The binder covers a patch of strands and loops on acetolactate synthase from Rhodobacterales, a surface where aromatic rings sit among charged side chains and exposed backbone. All structures and binding outcomes here are computed, and none has been measured.

The target sequence: MRDTLSFSVLAFAGLGLWAQPTLAAELPNLPSGLVPQLLEEFVEVKPDGIFTYARFRFVAPELSDNASLDYEALADDFLVLCEQYALPKLSDQPEPIDRVIISFSDRAIEFGLSDPDAIQFFEQFTLKSGACIWEQF

The starting binder, a 70-residue minibinder: MKKISKKEKEKLIKKILKHVIIKAGIPIKEMNFYYEKVENDDGIFKKFLKEFKKNKRNFQIKDLDKILGI

Here is the predicted structure of the unmutated complex.
């Protein structure tokens, strides 16, 4: 802590990563062309008593004014984010992660709340052998 | 749709609700509220299934709230 952080790490030595390194990877280019912003990411340890979920919640205001960006248009975006963004960030987790949930919302919404006026899309993957597998119902 | 047993109906409702609730981040304890509403009213159950089949993976809590009138 000391040597580094009050700002230490900002000693300009590591340079390009300080503002971002804790944020890790940049977002990949998404197949739909959507450019979301990460609102938050976190791990839920067995909220259902069974599985540990990692959540990646994104905001993309353009969803409210572009109806062509619907659930089907975003299908490949979910997979790209799971495989190219979520998996690398989860490799260091001490708890095994069973599922990944990725969401887009046209506006920031507090986790766990419902907003009937918001445009949201969700997808869930099972993590298996280093891959994101579409979860069946 | 073929007639299903009571046990099969209960399993189906719980499976769908868990998926919707967990994806949205709604506390799992609220599942019982939705379950009781859907299980105890055959008209609501039929709407629930119809909307689930229409929306499939995109079935969301707001679709469920609309079915329940809340």
């Amino acid at each position: 802590m000391r040597d580094t952080l009050s700002f230490s790490v900002l000693a300009f030595a590591g340079l390009g990563l300080w503002a971002q390194p804790t944020l890790a990877a940049e977002l990949p280019n998404l197949p739909s062309g959507l450019v979301p912003q990460l609102l938050e990411e976190f791990v839920e340890v067995k909220p259902d008593g069974i599985f540990t979920y990692a959540r990646f919640r994104f905001v993309a205001p353009e969803l409210s004014d572009n109806a062509s960006l619907d659930y089907e248009a975003l299908a490949d975006d979910f997979l790209v984010l799971c495989e190219q963004y979520a998996l690398p960030k989860l490799s260091d987790q001490p708890e095994p992660i069973d599922r990944v949930i990725i969401s887009f919302s046209d506006r920031a919404i507090e986790f766990g709340l419902s907003d009937p006026d918001a445009i949201q899309f969700f997808e869930q993957f099972t993590l298996k052998s280093g891959a994101c597998i579409w979860e069946q119902f | 749709m073929k007639k299903i047993s009571k046990k099969e109906k209960e399993k189906l409702i719980k499976k769908i609700l868990k998926h919707v609730i967990i994806k949205a981040g709604i506390p799992i304890k609220e599942m019982n509220f939705y379950y009781e509403k859907v299980e105890n009213d055959d008209g609501i159950f039929k709407k629930f299934l119809k909307e689930f089949k229409k929306n499939k993976r995109n079935f969301q809590i707001k679709d469920l709230d609309k079915i329940l009138g809340i």

At the outset, the binder's first helix reaches the target's Asp48, Tyr53, Arg55, Phe122 and Phe137, while a later loop meets the target's Tyr71, Gln120 and Glu123. Every replacement is in the binder, and each variant is compared with the working design, the best one so far.

What does I61L do in the fourth helix? It comes out far behind in the prediction. The binder's Ile61 only grazes the target's Ser114, yet with leucine there the complex can no longer be modelled reliably. So faint a contact does not explain this, though isoleucine's shape may matter to the binder's own fold.

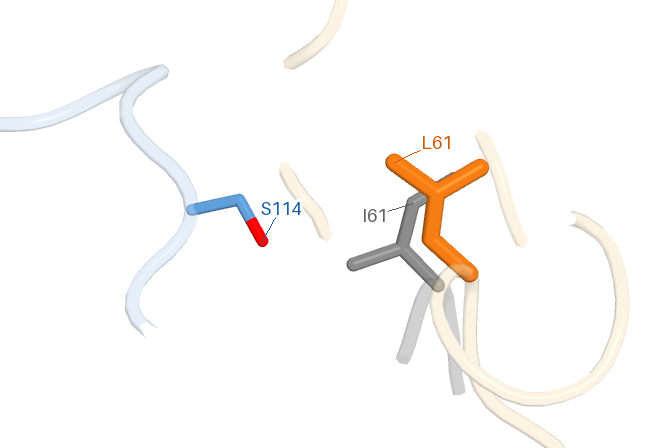
I61L near the target's Ser114, with the old side chain in gray, the new one in orange and target residues in blue. Here and below, any dashes link polar atoms that lie close in one sampled model; the description keeps to bonds found in a majority of the models.

How does F52L fare in the third helix? The prediction puts it about level. Leucine rests against the target's Phe137 as phenylalanine did, suggesting that this contact needs a hydrophobic group but not necessarily a ring. The working design keeps Phe52.

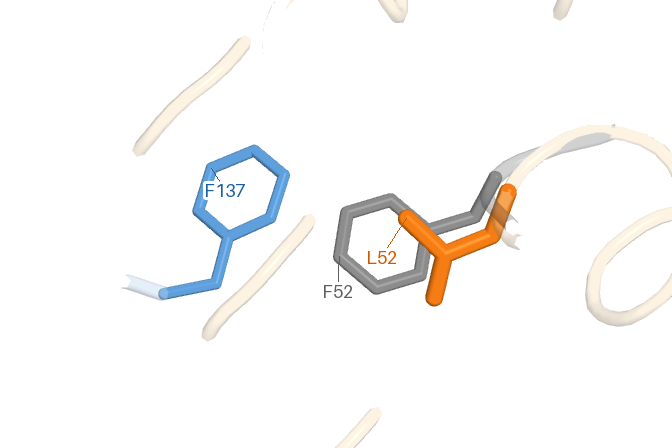
F52L beside the target's Phe137.

What about K11E in the first helix with L64I in the fourth? The pair comes out ahead in the prediction and becomes the working design. Neither position holds a steady target contact before or after. Elsewhere, the binder's Lys23 gains packing and a salt bridge with the target's Glu123, and its Ala24 settles against the target's Phe122. The benefit may be indirect, and neither replacement can be credited alone.

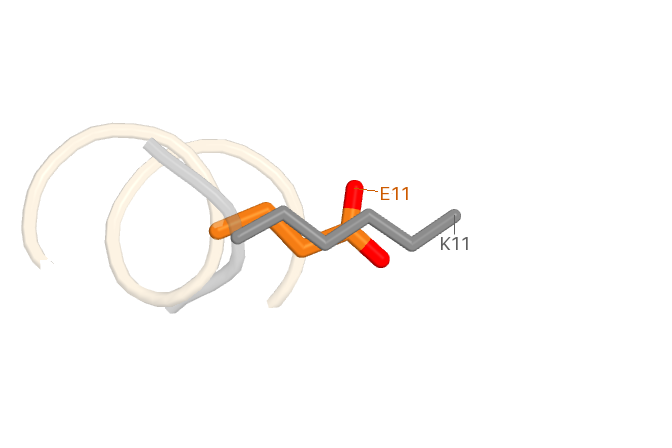
K11E, with no target residue close enough to be drawn.

What happens with Q60V, in the loop before the fourth helix? This variant falls behind in the prediction. Glutamine hydrogen-bonds to the backbone of the target's Gln120 and lies against its Phe122, whereas the short, nonpolar valine loses the bond and only brushes the ring. The binder's Lys23 also loses its salt bridge, and new contacts elsewhere apparently do not compensate.

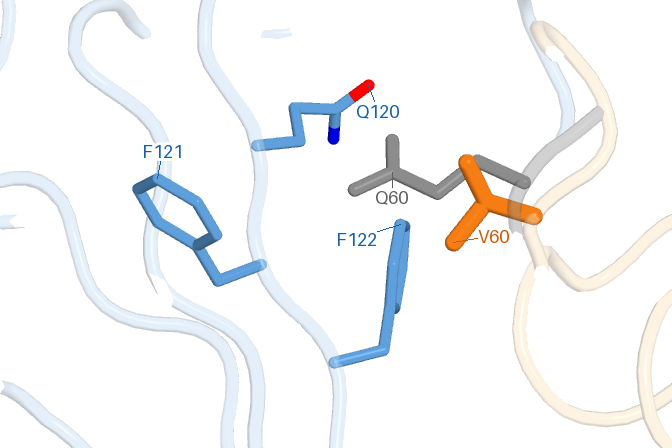
Q60V with the target's Gln120, Phe121 and Phe122.

Where does G25D, just past the first helix, land? Behind, in the prediction. Glycine skims the target's Arg55, Phe111 and Gly112. Aspartate forms a salt bridge with the target's Arg57, hydrogen-bonds to its Gly112 and Gln120, and meets its Phe111 and Phe122, while the binder's Ala24 leaves Phe122. The added contacts do not account for the result; perhaps this loop needs glycine's backbone freedom.

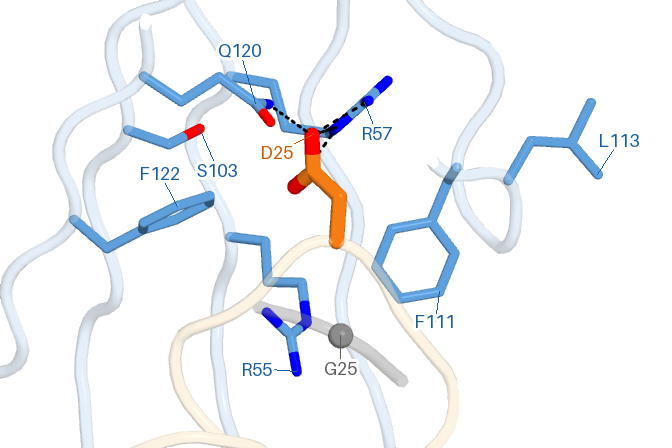
G25D among the target's Arg55, Arg57, Phe111, Gln120 and Phe122.

How do K18E and A24R do together in the first helix? They come out far behind in the prediction. Glutamate gives up the binder's salt bridge to the target's Asp48, plausibly because like charges repel. Arginine keeps alanine's contact with the target's Phe122 and adds hydrogen bonds to its Gln120 and Leu113 backbone. The charge reversal is a natural suspect, but it is not tested alone.

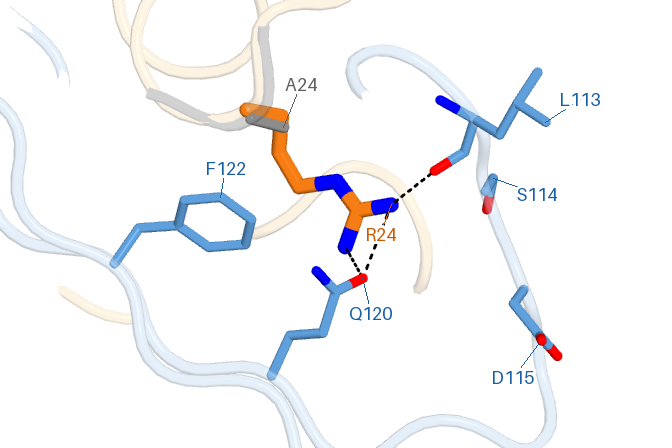
A24R with the target's Leu113, Gln120 and Phe122.

And K15M in the first helix with P27Y in the following loop? The prediction leaves this pair far behind. Methionine has less contact with the target's Phe137 than lysine had, and tyrosine trades proline's light touch on the target's Gly112 for packing against its Pro47. The binder's Lys18 also loses the target's Asp48, hinting that either change may shift the helix.

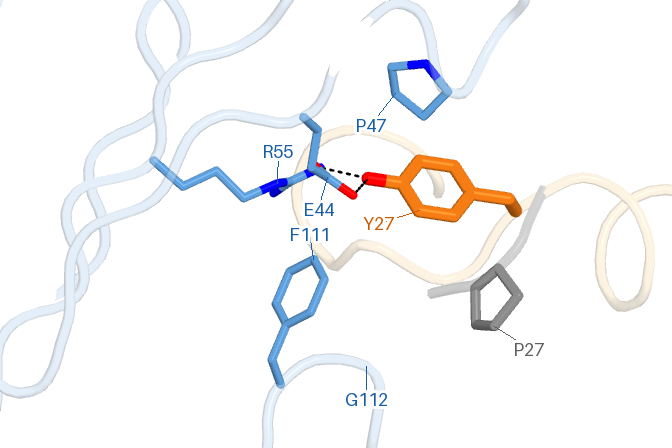
P27Y near the target's Pro47, Phe111 and Gly112.

What comes of A24F with I28L, in the second helix? This variant also ends up far behind in the prediction. Phenylalanine reaches the target's Ser114 as well as its Phe122, and leucine leans on the target's Asp48 where isoleucine grazed Pro47. Crowding is possible, but the contacts offer no clear cause.

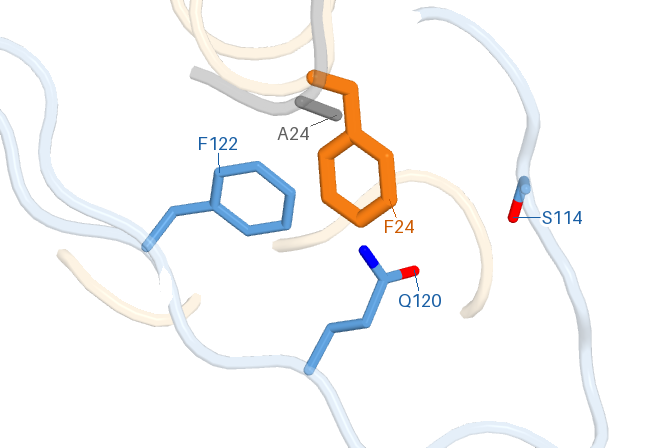
A24F with the target's Ser114, Gln120 and Phe122.

How does the first helix take H19A with A24V? The variant comes out behind in the prediction. The two positions keep their respective partners on the target, Phe137 and Phe122. Between them, however, the binder's Lys23 loses its salt bridge to the target's Glu123 and a hydrogen bond to the Phe122 backbone, which may explain the drop.

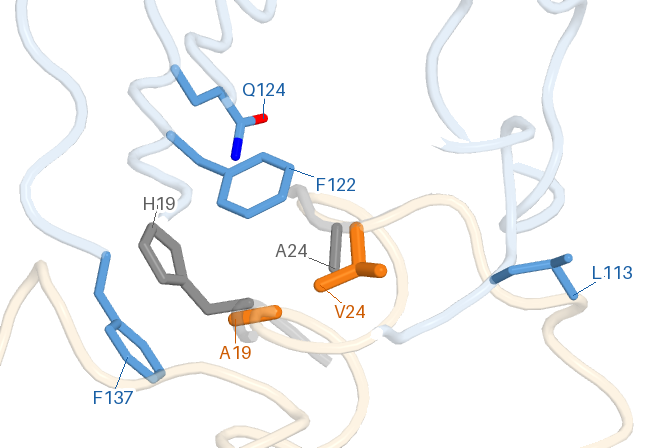
A24V and H19A with the target's Phe122, Gln124 and Phe137.

What if I28V is paired with N58H, in the later loop? In the prediction, the pair trails the working design. Valine grazes the target's Pro47 as isoleucine did, and histidine adds the target's Phe121 to asparagine's contact with Tyr71. The binder's Lys23 again loses its bond to the target's Phe122 backbone, possibly offsetting that gain.

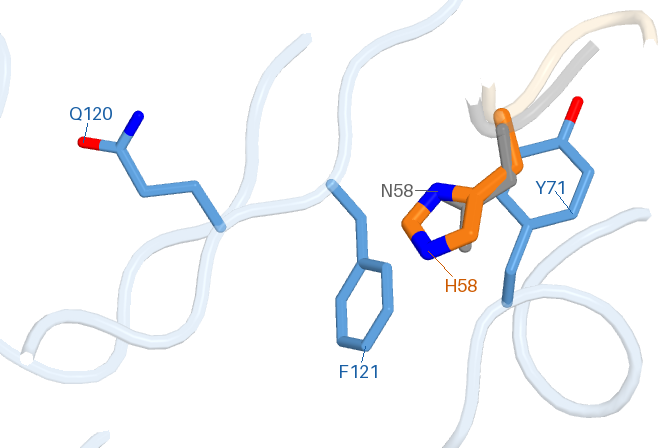
N58H with the target's Tyr71, Gln120 and Phe121.

What does G25F bring? It comes out far behind in the prediction. The ring presses against the target's Glu44, Arg55, Phe111 and Gly112, where glycine made only light contact. With both an acidic and an aromatic replacement behind, the likely reading is that this position favors glycine's small size or flexibility.

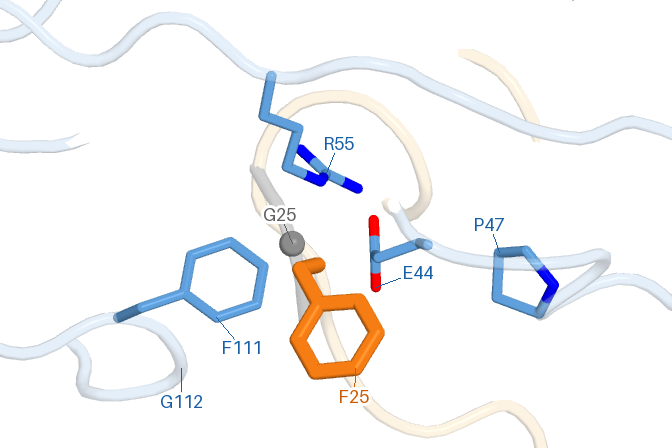
G25F among the target's Glu44, Arg55, Phe111 and Gly112.

How about A24T with N58Q? The prediction places them far behind. Threonine stays against the target's Phe122, while glutamine keeps the target's Tyr71, adds Phe121 and hydrogen-bonds to the Phe122 backbone. The binder's Lys23 stops lying along the target's Glu123 and Gln124, so the new contacts may come at the cost of the first helix's fit.

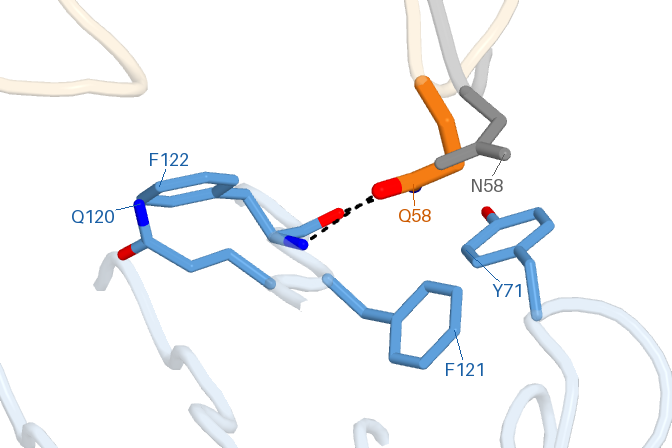
N58Q with the target's Tyr71, Phe121 and Phe122.

What is the effect of R57P in the binder's later loop? It comes out ahead in the prediction and joins the working design. Arginine's salt bridge to the target's Glu123 and hydrogen bond to the Glu135 backbone disappear, but proline keeps the target's Tyr71 and adds Trp134. The binder's Val20 and Phe59 now meet the target's Phe137, and its Asn58 meets Phe121. Proline's nonpolar ring probably suits these aromatic neighbors, and its rigidity may steady the loop.

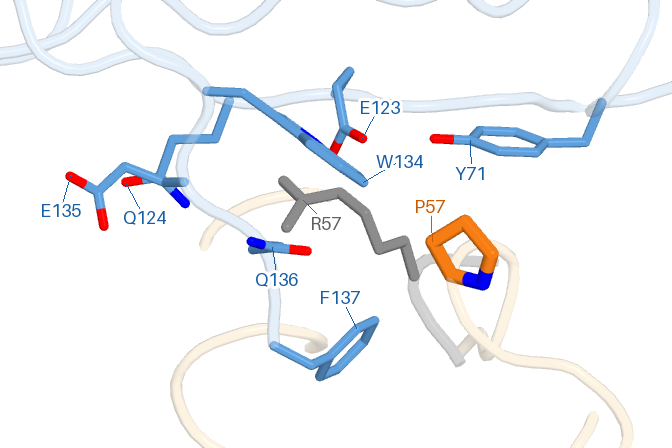
R57P with the target's Tyr71, Glu123, Trp134 and Glu135.

How does A24T do alongside N40K in the second helix? The combination slips behind in the prediction. Threonine retains the target's Phe122, and position 40 has no lasting target contact either way. Despite gains elsewhere, the binder's Lys23 loses the target's Glu123 and its Val20 loses Phe137, which may tip the balance.

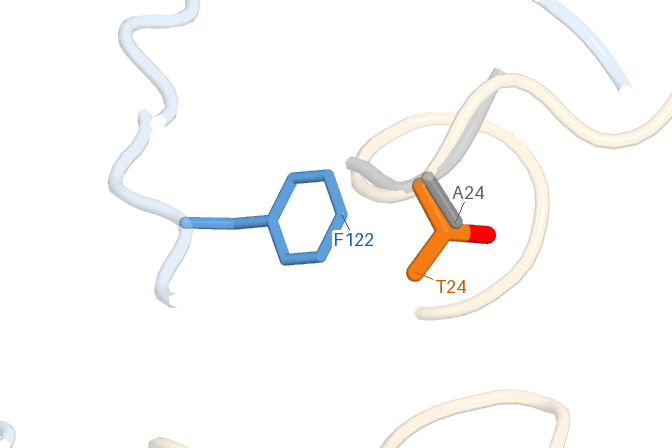
A24T beside the target's Phe122.

What about I26V, in the loop after the first helix? It finishes far behind in the prediction. Both side chains just skim the target's Gly112, but the binder's Val20 and Phe59 lose the target's Phe137 as its Lys15 gains it. Isoleucine's extra carbon may help hold the binder in shape.

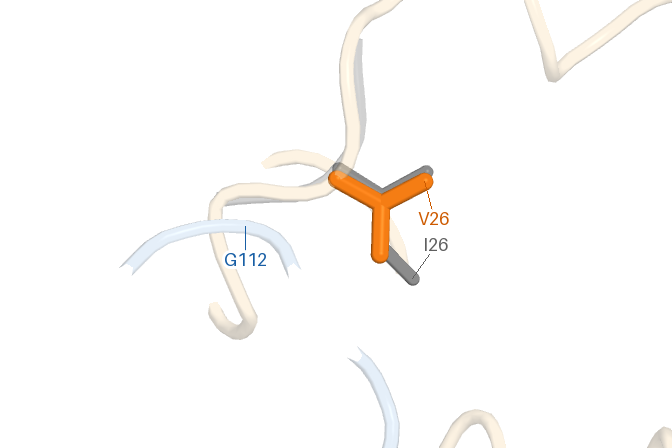
I26V near the target's Gly112.

And K23M with A24T? This pair comes out far behind in the prediction. Methionine keeps lysine's packing and its backbone bond to the target's Arg55, even adding the target's Ile101, but cannot form the salt bridge to Glu123. Threonine stays on the target's Phe122. The binder's Lys18, Val20 and Pro57 also lose contacts. The missing charge may matter, though every variant carrying A24T is behind.

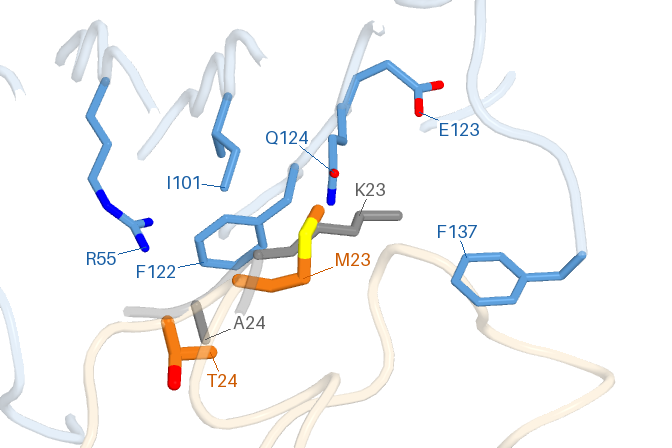
K23M and A24T with the target's Arg55, Ile101, Phe122, Glu123 and Gln124.

The best design overall carries K11E, L64I and R57P. It comes out ahead of the start in the prediction, with a confidently modelled interface.

Its sequence: MKKISKKEKEELIKKILKHVIIKAGIPIKEMNFYYEKVENDDGIFKKFLKEFKKNKPNFQIKDIDKILGI

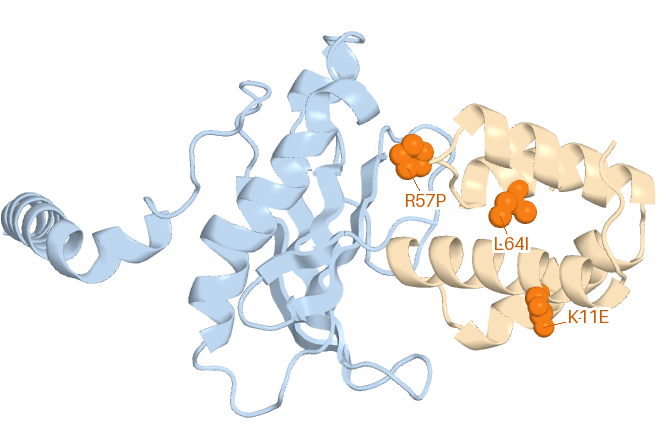
The final complex, with the target in pale blue, the binder in pale orange and side chains that differ from the start as orange spheres.

The predictions favor a binder that covers this target's aromatic residues while keeping two charge pairs. The binder's Ile16, His19, Val20, Phe52 and Phe59 surround the target's Phe137, with leucine apparently serving as well at position 52. Its Pro57 fits against the target's Tyr71 and Trp134, and its Ile22 against Tyr53. Lysines at binder positions 18 and 23 pair with the target's Asp48 and Glu123. The backbone of binder residues 22 and 23 hydrogen-bonds to the target's Arg55, and the binder's polar Gln60 to the backbone of the target's Gln120.

The predictions also favor keeping the binder's Gly25, Ile26 and Ile61, however little target they touch. Larger side chains at binder positions 24 and 58 look best avoided, though they are tried only alongside other replacements. Extra contacts alone are a poor guide on this surface, especially when they unseat the binder's lysines.